# Side-chain replacements in a minibinder against adenosylhomocysteinase

The starting design was a 65-residue helical minibinder, modelled with its second helix lying along a largely hydrophobic surface of adenosylhomocysteinase from *Saccharopolyspora shandongensis*. All structures and binding outcomes described here were computed, and none was measured experimentally.

Target sequence: MDHHDTVTVPDSGGVADEMAWIQRNSPLLDSYVRGLVGDGSFQGLRVAVALHIDPKTGFLATVLQDAGAEVVVGGSNPRTTRDDVVAHLRERGIETVGRRGEPVEDWRAGLLSIGDSEPDLVLDDDVELVVLMAEHQPEKLARVRSTPSNRTADTA

Starting design: SSSSKSEKIAEYLENILMYLKANGENEADVEIFYKLLELQYQFGKLSEEEFKEAKELIEEFEESQ

The two are predicted to dock like this:
Amino acid sequence: MDHHDTVTVPDSGGVADEMAWIQRNSPLLDSYVRGLVGDGSFQGLRVAVALHIDPKTGFLATVLQDAGAEVVVGGSNPRTTRDDVVAHLRERGIETVGRRGEPVEDWRAGLLSIGDSEPDLVLDDDVELVVLMAEHQPEKLARVRSTPSNRTADTA
Amino acid sequence: SSSSKSEKIAEYLENILMYLKANGENEADVEIFYKLLELQYQFGKLSEEEFKEAKELIEEFEESQ
Repeated sequence: MDHHDTVTVPDSGGVADEMAWIQRNSPLLDSYVRGLVGDGSFQGLRVAVALHIDPKTGFLATVLQDAGAEVVVGGSNPRTTRDDVVAHLRERGIETVGRRGEPVEDWRAGLLSIGDSEPDLVLDDDVELVVLMAEHQPEKLARVRSTPSNRTADTA
Repeated sequence: SSSSKSEKIAEYLENILMYLKANGENEADVEIFYKLLELQYQFGKLSEEEFKEAKELIEEFEESQ
């Protein structure tokens, strides 16, 4: 029996190991992360992470959660999404939307659901989340604590 | 104290980048560090000067690789 055919739920062992390796093999990054967590640096904030959903993004999301944030994660590109990372983050109670190869409509709806969560802070490398929020949720975008130049997203 | 550590973030980042270069750490670790700094800047935990210095150091590191 092929285990991949009948039990496809990625367990936390593989992804968790990749993420733990990042931290254990970067002592100065590890020290910085422990400081953020110990200080509760993101306590009470909602942080939206719109990046490629990979182990690097997964590690970032868990650091933010451990530092006190409510984290919501979406993919900046459905063609690069790792479904095992999505599953791992959901197991940690991190709201994560998207799946590998999802239709554009589903992808956009997922990003809009992240905007609906009313994030305080946003990481959005491809600007797709911010553009969708500007078009459909401008009052929620206005509440995001972004750089002072955030008004340049205004396209009258 | 935490404020004096924050004021020296550019020096701390420089030490991290030199350590990574000497020990062969990949750019992924620098990128994670930068994302955390970016969020701290948005939240006001990092001064504009500190964040600007961190960005310059990261860009310099990436170009040297």

From the binder's second helix, Ile32 met target Leu29, Lys56 and Phe59, Leu36 lay among the target's helices, and Leu39 reached its strands. Binder Glu31 and Lys35 formed salt bridges with target Lys56 and Asp125, respectively, while the first helix covered target Pro27, Leu28 and Tyr32. Each mutant was made from and compared with the baseline, meaning the best design up to that point.

## 1. D29W/I32W

Tryptophan replaced both Asp29, hydrogen-bonded to target Ser26, and Ile32, which lay against target Leu29, Lys56 and Phe59. The mutant ranked lower and was discarded. It could not be placed reliably on the target, possibly because two indole rings exceeded the available space.

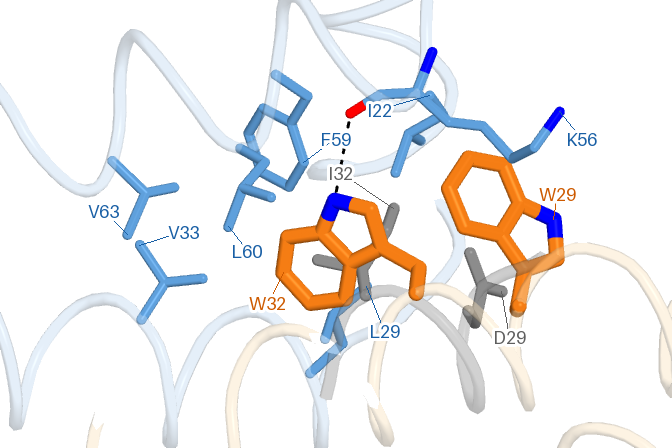
D29W/I32W near target Leu29, Lys56 and Phe59, with old side chains in gray, new ones in orange and target residues in blue. In every panel, a dashed line is a polar contact in that particular model; the description keeps to bonds found in a majority of the models.

## 2. I16M/I32K

Binder Ile16, touching target Leu28, became methionine, and Ile32, beside target Leu29, Lys56 and Phe59, became lysine. A large predicted loss followed, leaving the baseline in place. No dependable pose emerged. Burying a positive charge beside target Lys56 was a plausible cause, although the methionine may have contributed.

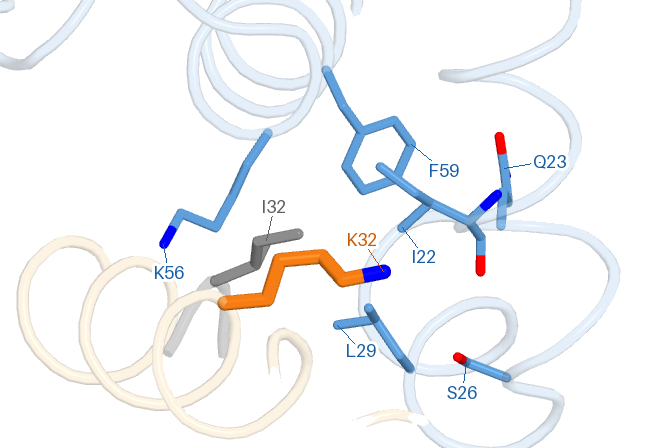
I32K, laid onto the earlier design's pose, with target Leu29, Lys56 and Phe59.

## 3. L37F/L39F

Two binder leucines became phenylalanine: Leu37, which grazed target Tyr32, and Leu39, enclosed by target Phe42, Val47, Leu64, Leu121 and Leu123. This mutant was expected to be a much weaker binder and was dropped. Its placement was uncertain, perhaps because the pocket around binder position 39 could not accommodate a rigid ring.

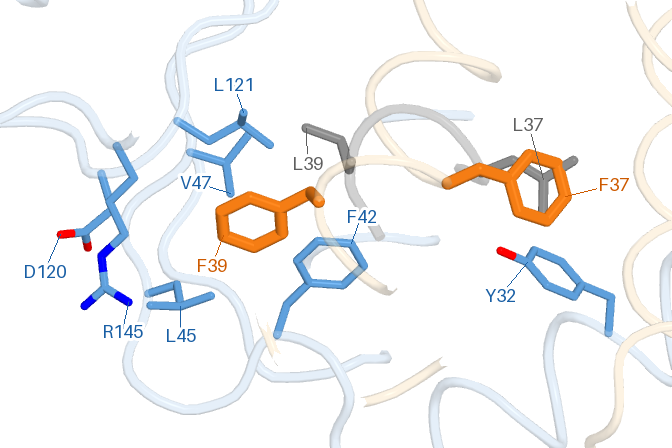
L37F/L39F with target Tyr32, Phe42, Val47 and Leu121.

## 4. E25G/D29E

Binder Glu25, a loop residue without lasting target contact, became glycine, while Asp29, bonded to target Ser26, became glutamate. The pair was predicted to strengthen binding and entered the baseline. Binder Glu29 retained that hydrogen bond and also reached target Leu29, contacting it and bonding to its backbone. The extra methylene probably supplied the reach, although an effect of glycine on the loop could not be excluded.

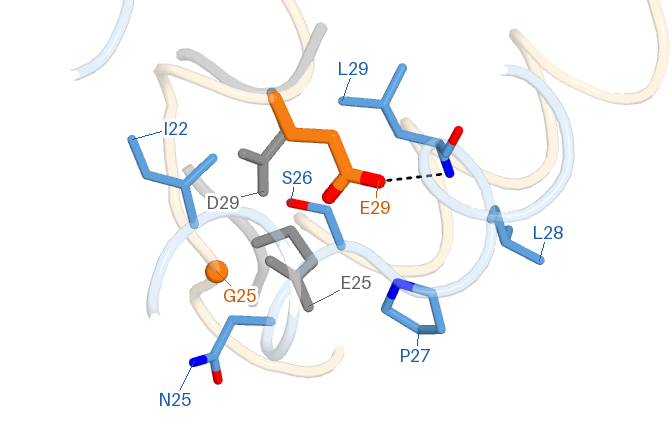
E25G/D29E with target Ser26, Leu28 and Leu29.

## 5. L36Y/Q42F

Tyrosine replaced binder Leu36, seated among target Tyr32, Leu36, Leu60 and Val63, and phenylalanine replaced Gln42, hydrogen-bonded to the backbone of target Val122. The mutant ranked far lower and was set aside. No trustworthy pose was obtained. Tyrosine may have crowded a nonpolar site, and phenylalanine's side chain could not supply glutamine's hydrogen bond.

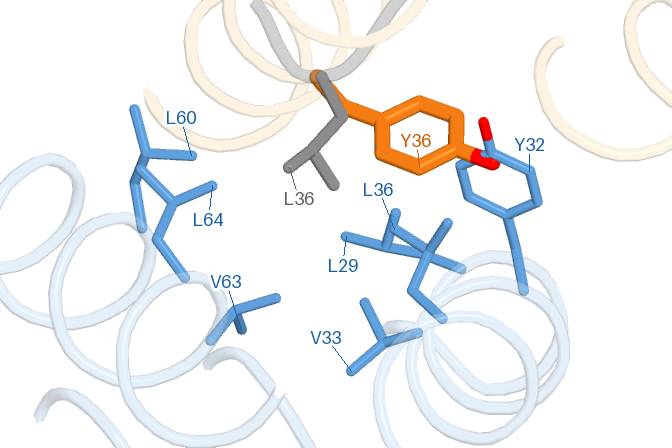
L36Y, superimposed on the earlier design's pose, with target Tyr32, Leu36, Leu60 and Val63.

## 6. Y12K/Y19D

Two first-helix tyrosines were exchanged for charged residues. Binder Tyr12 had bonded to target Ser31 and touched target Tyr32; Tyr19 had rested on target Pro27 and Leu28. The result was a predicted gain, and both replacements were kept. Binder Lys12 only brushed its predecessor's partners, and Asp19 made no persistent contact. Elsewhere, binder Asn26 gained contact with target Asn25 and a bond to the backbone of target Ile22, while Gln40 met target Phe42. The benefit may therefore have been indirect.

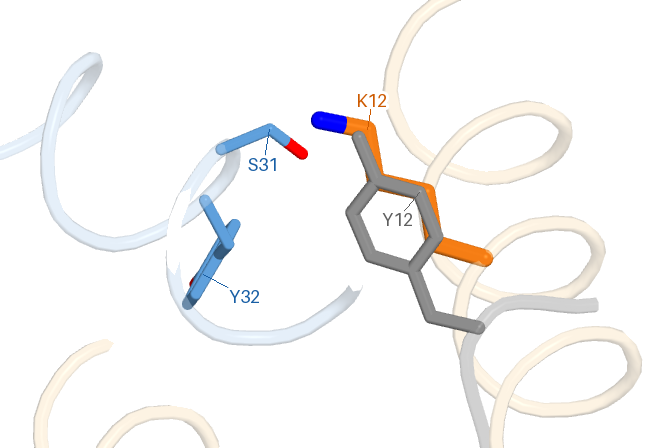
Y12K beside target Ser31 and Tyr32.

## 7. L36F/Q42E

Binder Leu36, in the hydrophobic site containing target Leu60 and Val63, became phenylalanine; Gln42, bonded to target Val122, became glutamate. The combination was predicted to be strongly deleterious and was not retained. The binding arrangement was unresolved. The ring may have fitted poorly, and a carboxylate, unlike an amide, could not donate a hydrogen bond to a backbone carbonyl.

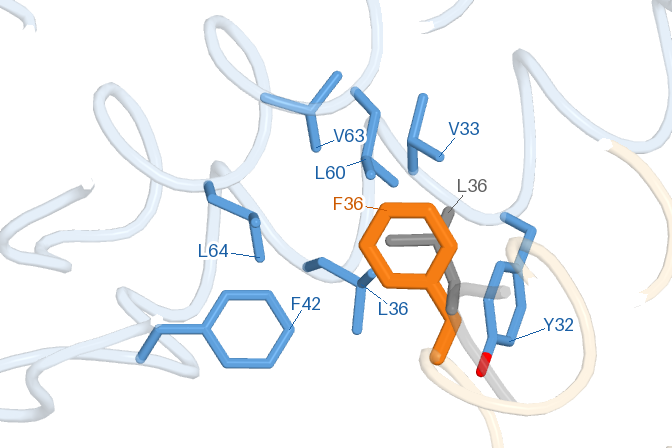
L36F among target Tyr32, Leu36, Leu60 and Val63.

## 8. V30A/F33Y/F43A/K55E

Of the four binder residues replaced, Phe33 had contacted target Leu29 and Tyr32, Phe43 had covered target Leu45, Leu121 and Arg145, and Val30 and Lys55 had no stable target partners. The mutant ranked higher and became the baseline. Binder Tyr33 preserved the old contacts, Ala43 retained only target Leu121, and Ala30 and Glu55 remained uninvolved. Binder Lys12 gained a bond to the backbone of target Leu28, while Asn26 lost touch with target Trp21. These contacts did not clearly explain the gain.

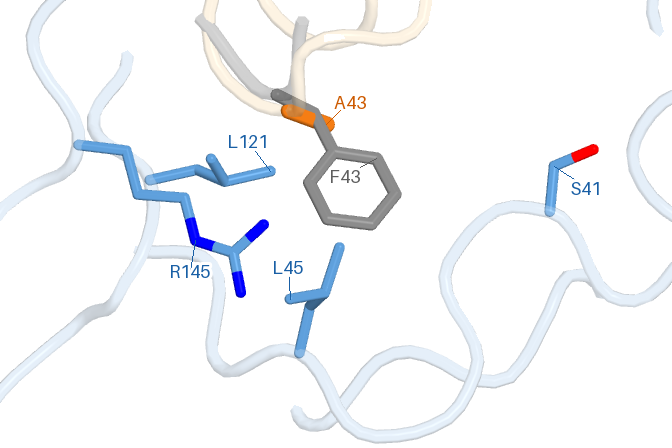
F43A with target Leu45, Leu121 and Arg145.

## 9. K35Y/Q40L

Tyrosine replaced binder Lys35, which ran past target Leu51, Leu60 and Leu123 to pair with target Asp125; leucine replaced Gln40, adjacent to target Phe42. Binding was predicted to weaken, so the baseline stood. Both new residues kept those neighbours, but the salt bridge became a hydrogen bond. The binder also shifted, and its Lys12 lost bonds to target Leu28 and Ser31. Losing the charge pair may have loosened the original seating.

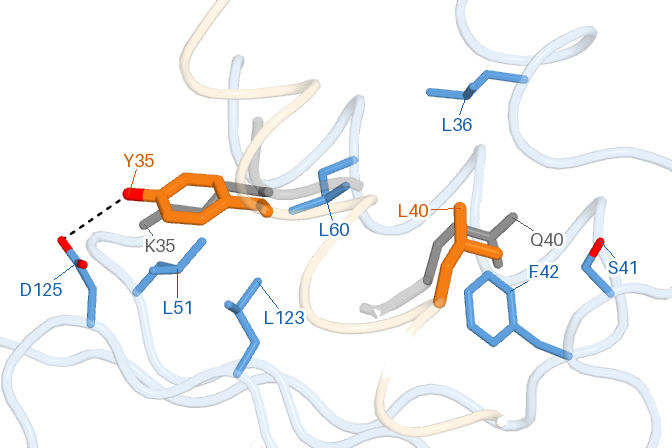
K35Y/Q40L with target Phe42, Leu60, Leu123 and Asp125.

## 10. E29L/A43H

Binder Glu29, bonded to the backbone of target Leu28 and Leu29, became leucine, and Ala43, touching target Leu121, became histidine. This brought a predicted loss, and neither replacement was kept. Binder His43 contacted target Leu45 and bonded to the backbone of target Ser41, but the new leucine made only nonpolar contact with target Leu29. Loss of the glutamate's hydrogen bonds, with others from binder Lys12 and Asn26, probably outweighed the additions.

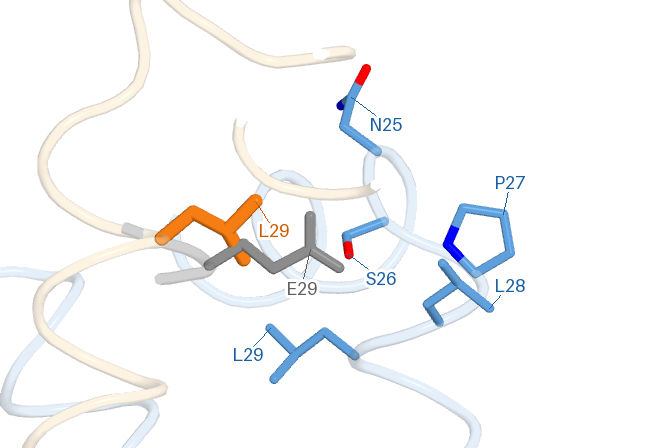
E29L with target Ser26, Leu28 and Leu29.

## 11. Q40R/Q42S

Arginine replaced binder Gln40, next to target Phe42, and serine replaced Gln42, which lay on target Leu121 and bonded to target Val122. Expected to be a far weaker binder, the mutant was discarded. Binder Arg40 reached target Leu36 and bonded to target Ser41, but Ser42 made only glancing contacts, and Lys12 lost its hydrogen bonds. Serine was probably too short to reach the strand's backbone.

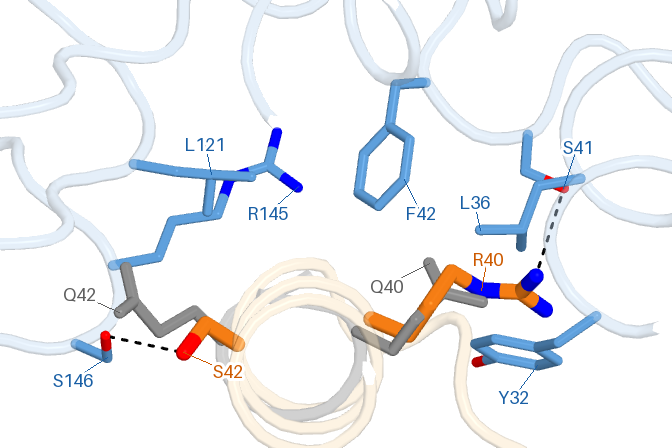
Q40R/Q42S with target Leu36, Ser41, Phe42 and Leu121.

## 12. E38M/E48Y

Binder Glu38, against target Leu123, became methionine, and Glu48, skimming target Pro148 from the third helix, became tyrosine. The mutant ranked far below the baseline, which was retained. Binder Met38 added contact with target Pro148 and Tyr48 met target Arg151, whereas binder Lys12 and Asn26 lost hydrogen bonds. The contacts did not account for the size of the loss; removing two negative charges may have mattered.

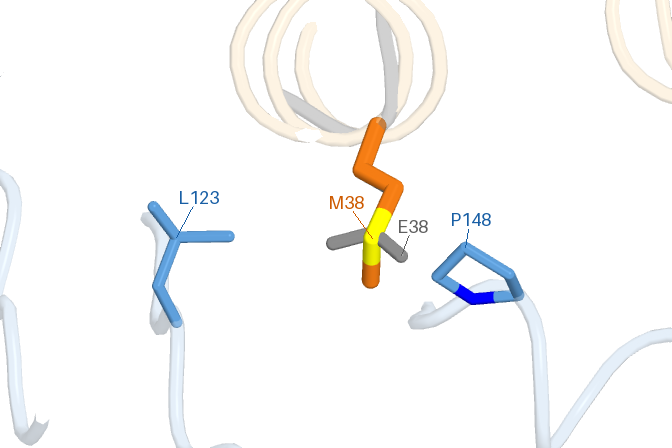
E38M with target Leu123 and Pro148.

## 13. K12L/E29D

Leucine replaced binder Lys12, bonded to target Leu28 and Ser31, and aspartate replaced Glu29, bonded to the backbone of target Leu28 and Leu29. The pair was predicted to be deleterious and was dropped. Binder Leu12 touched only target Tyr32, and Asp29 scarcely reached target Ser26 and Leu29. As in mutant 4, glutamate's length appeared useful, although neither comparison isolated it.

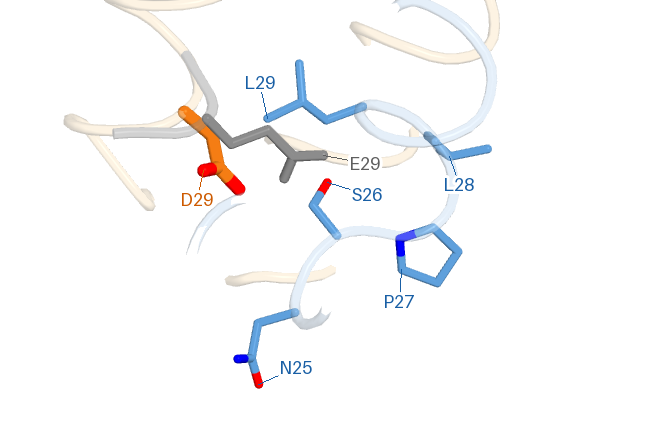
E29D beside target Ser26, Leu28 and Leu29.

## 14. I16W/A28H/E31K/L39F

Among the binder residues replaced, Ile16 had touched target Leu28, Ala28 and Glu31 had engaged target Lys56, and Leu39 had occupied the pocket beside target Phe42 and Val47. A large predicted loss left the baseline unchanged. No reliable complex emerged. Reversing the charge at binder position 31 could have eased repulsion from target Asp125, but at the cost of the salt bridge to target Lys56. Crowding by the three rings was also plausible, particularly as mutant 3 shared L39F.

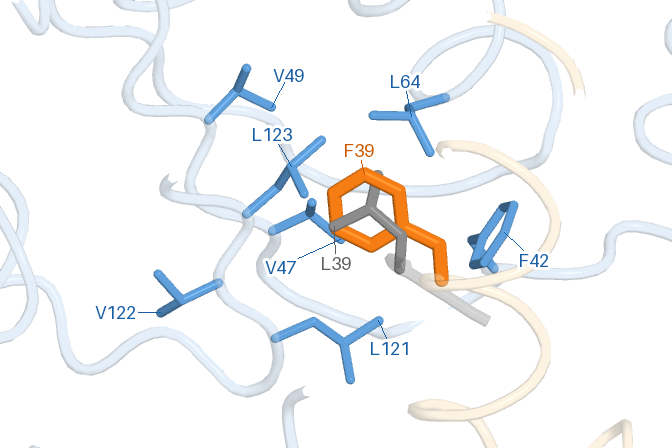
L39F among target Phe42, Val47, Leu64, Leu121 and Leu123.

## 15. I32V/L37V

Valine replaced both binder Ile32, which contacted target Leu29, Lys56, Phe59 and Leu60, and Leu37, which leaned on target Tyr32. The replacements were predicted to be beneficial and were carried forward. Both valines kept those partners. Binder Leu36 additionally reached target Leu64 and Gln40 met target Leu36, although Lys12 left target Tyr32. Smaller side chains may have let the helix settle more closely.

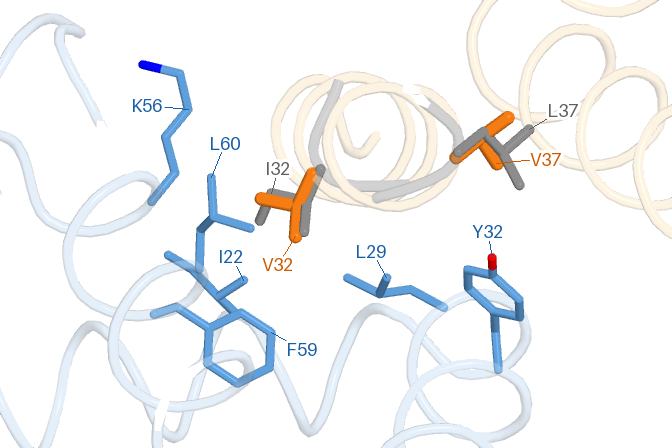
I32V/L37V with target Leu29, Tyr32, Lys56 and Phe59.

## 16. K35Y/L36H

Binder Lys35, paired with target Asp125, became tyrosine, while Leu36, surrounded by target Tyr32, Leu36, Leu60, Val63 and Leu64, became histidine. Binding was predicted to weaken greatly, and the mutant was rejected. The binder moved, its Tyr35 made no contact with target Asp125, and His36 exchanged target Tyr32 and Leu36 for target Val33. Burying a polar ring probably compounded the missing salt bridge.

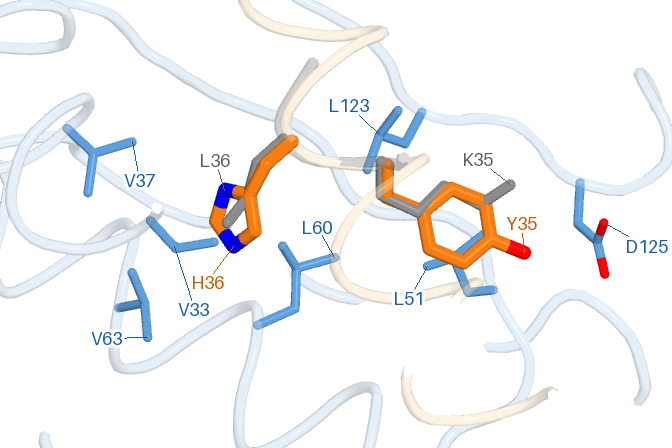
K35Y/L36H with target Val33, Leu60, Val63 and Asp125.

## 17. V37K/Q42F

Lysine replaced binder Val37, resting on target Tyr32, and phenylalanine replaced Gln42, the partner of target Leu121 and Val122. This mutant ranked much lower and was not adopted. In an altered pose, binder Lys37 still met target Tyr32, adding a hydrogen bond through its own backbone, while the phenylalanine lay against target Arg145 and Ser146. Losing the bond to target Val122, along with bonds from binder Lys12 and Asn26, was a likely cause.

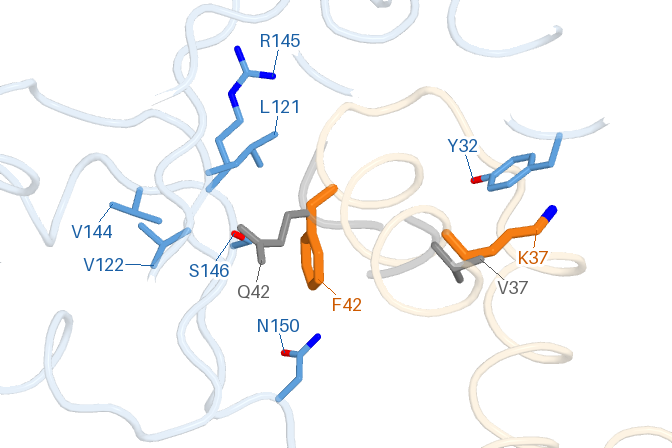
V37K/Q42F with target Tyr32, Val122, Arg145 and Ser146.

## The final design and the target's preferences

Mutant 15 was the best design overall and ranked far higher than the start. It carried Y12K/Y19D/E25G/D29E/V30A/I32V/F33Y/L37V/F43A/K55E, and its interface was predicted with confidence.

Final design: SSSSKSEKIAEKLENILMDLKANGGNEAEAEVYYKLVELQYQAGKLSEEEFKEAEELIEEFEESQ

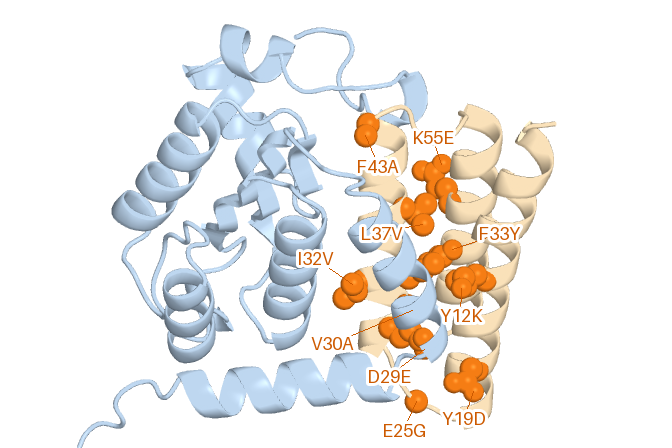
The final complex, with the target in pale blue, the binder in pale orange and side chains that differ from the start as orange spheres.

Because replacements were always combined, preferences at single positions remained inferences. The predictions favored an aliphatic core on the binder's second helix: valine at 32 and leucine at 36 and 39. Every mutant that put a ring or a charge at one of these positions ranked lower.

Around that core, they favored polar side chains long enough to reach specific partners: binder Glu29 for the backbone of target Leu28 and Leu29, Glu31 for target Lys56, Lys35 for target Asp125, and Gln42 for the backbone of target Val122. Hydrogen bonds from binder Lys12 and Asn26 often disappeared in lower-ranked mutants, whereas the peripheral aromatics at binder positions 12, 19 and 43 appeared dispensable. The predictions thus argued against enlarging the core, shortening binder Glu29, replacing Gln42, or trading salt bridges and backbone hydrogen bonds for hydrophobic bulk.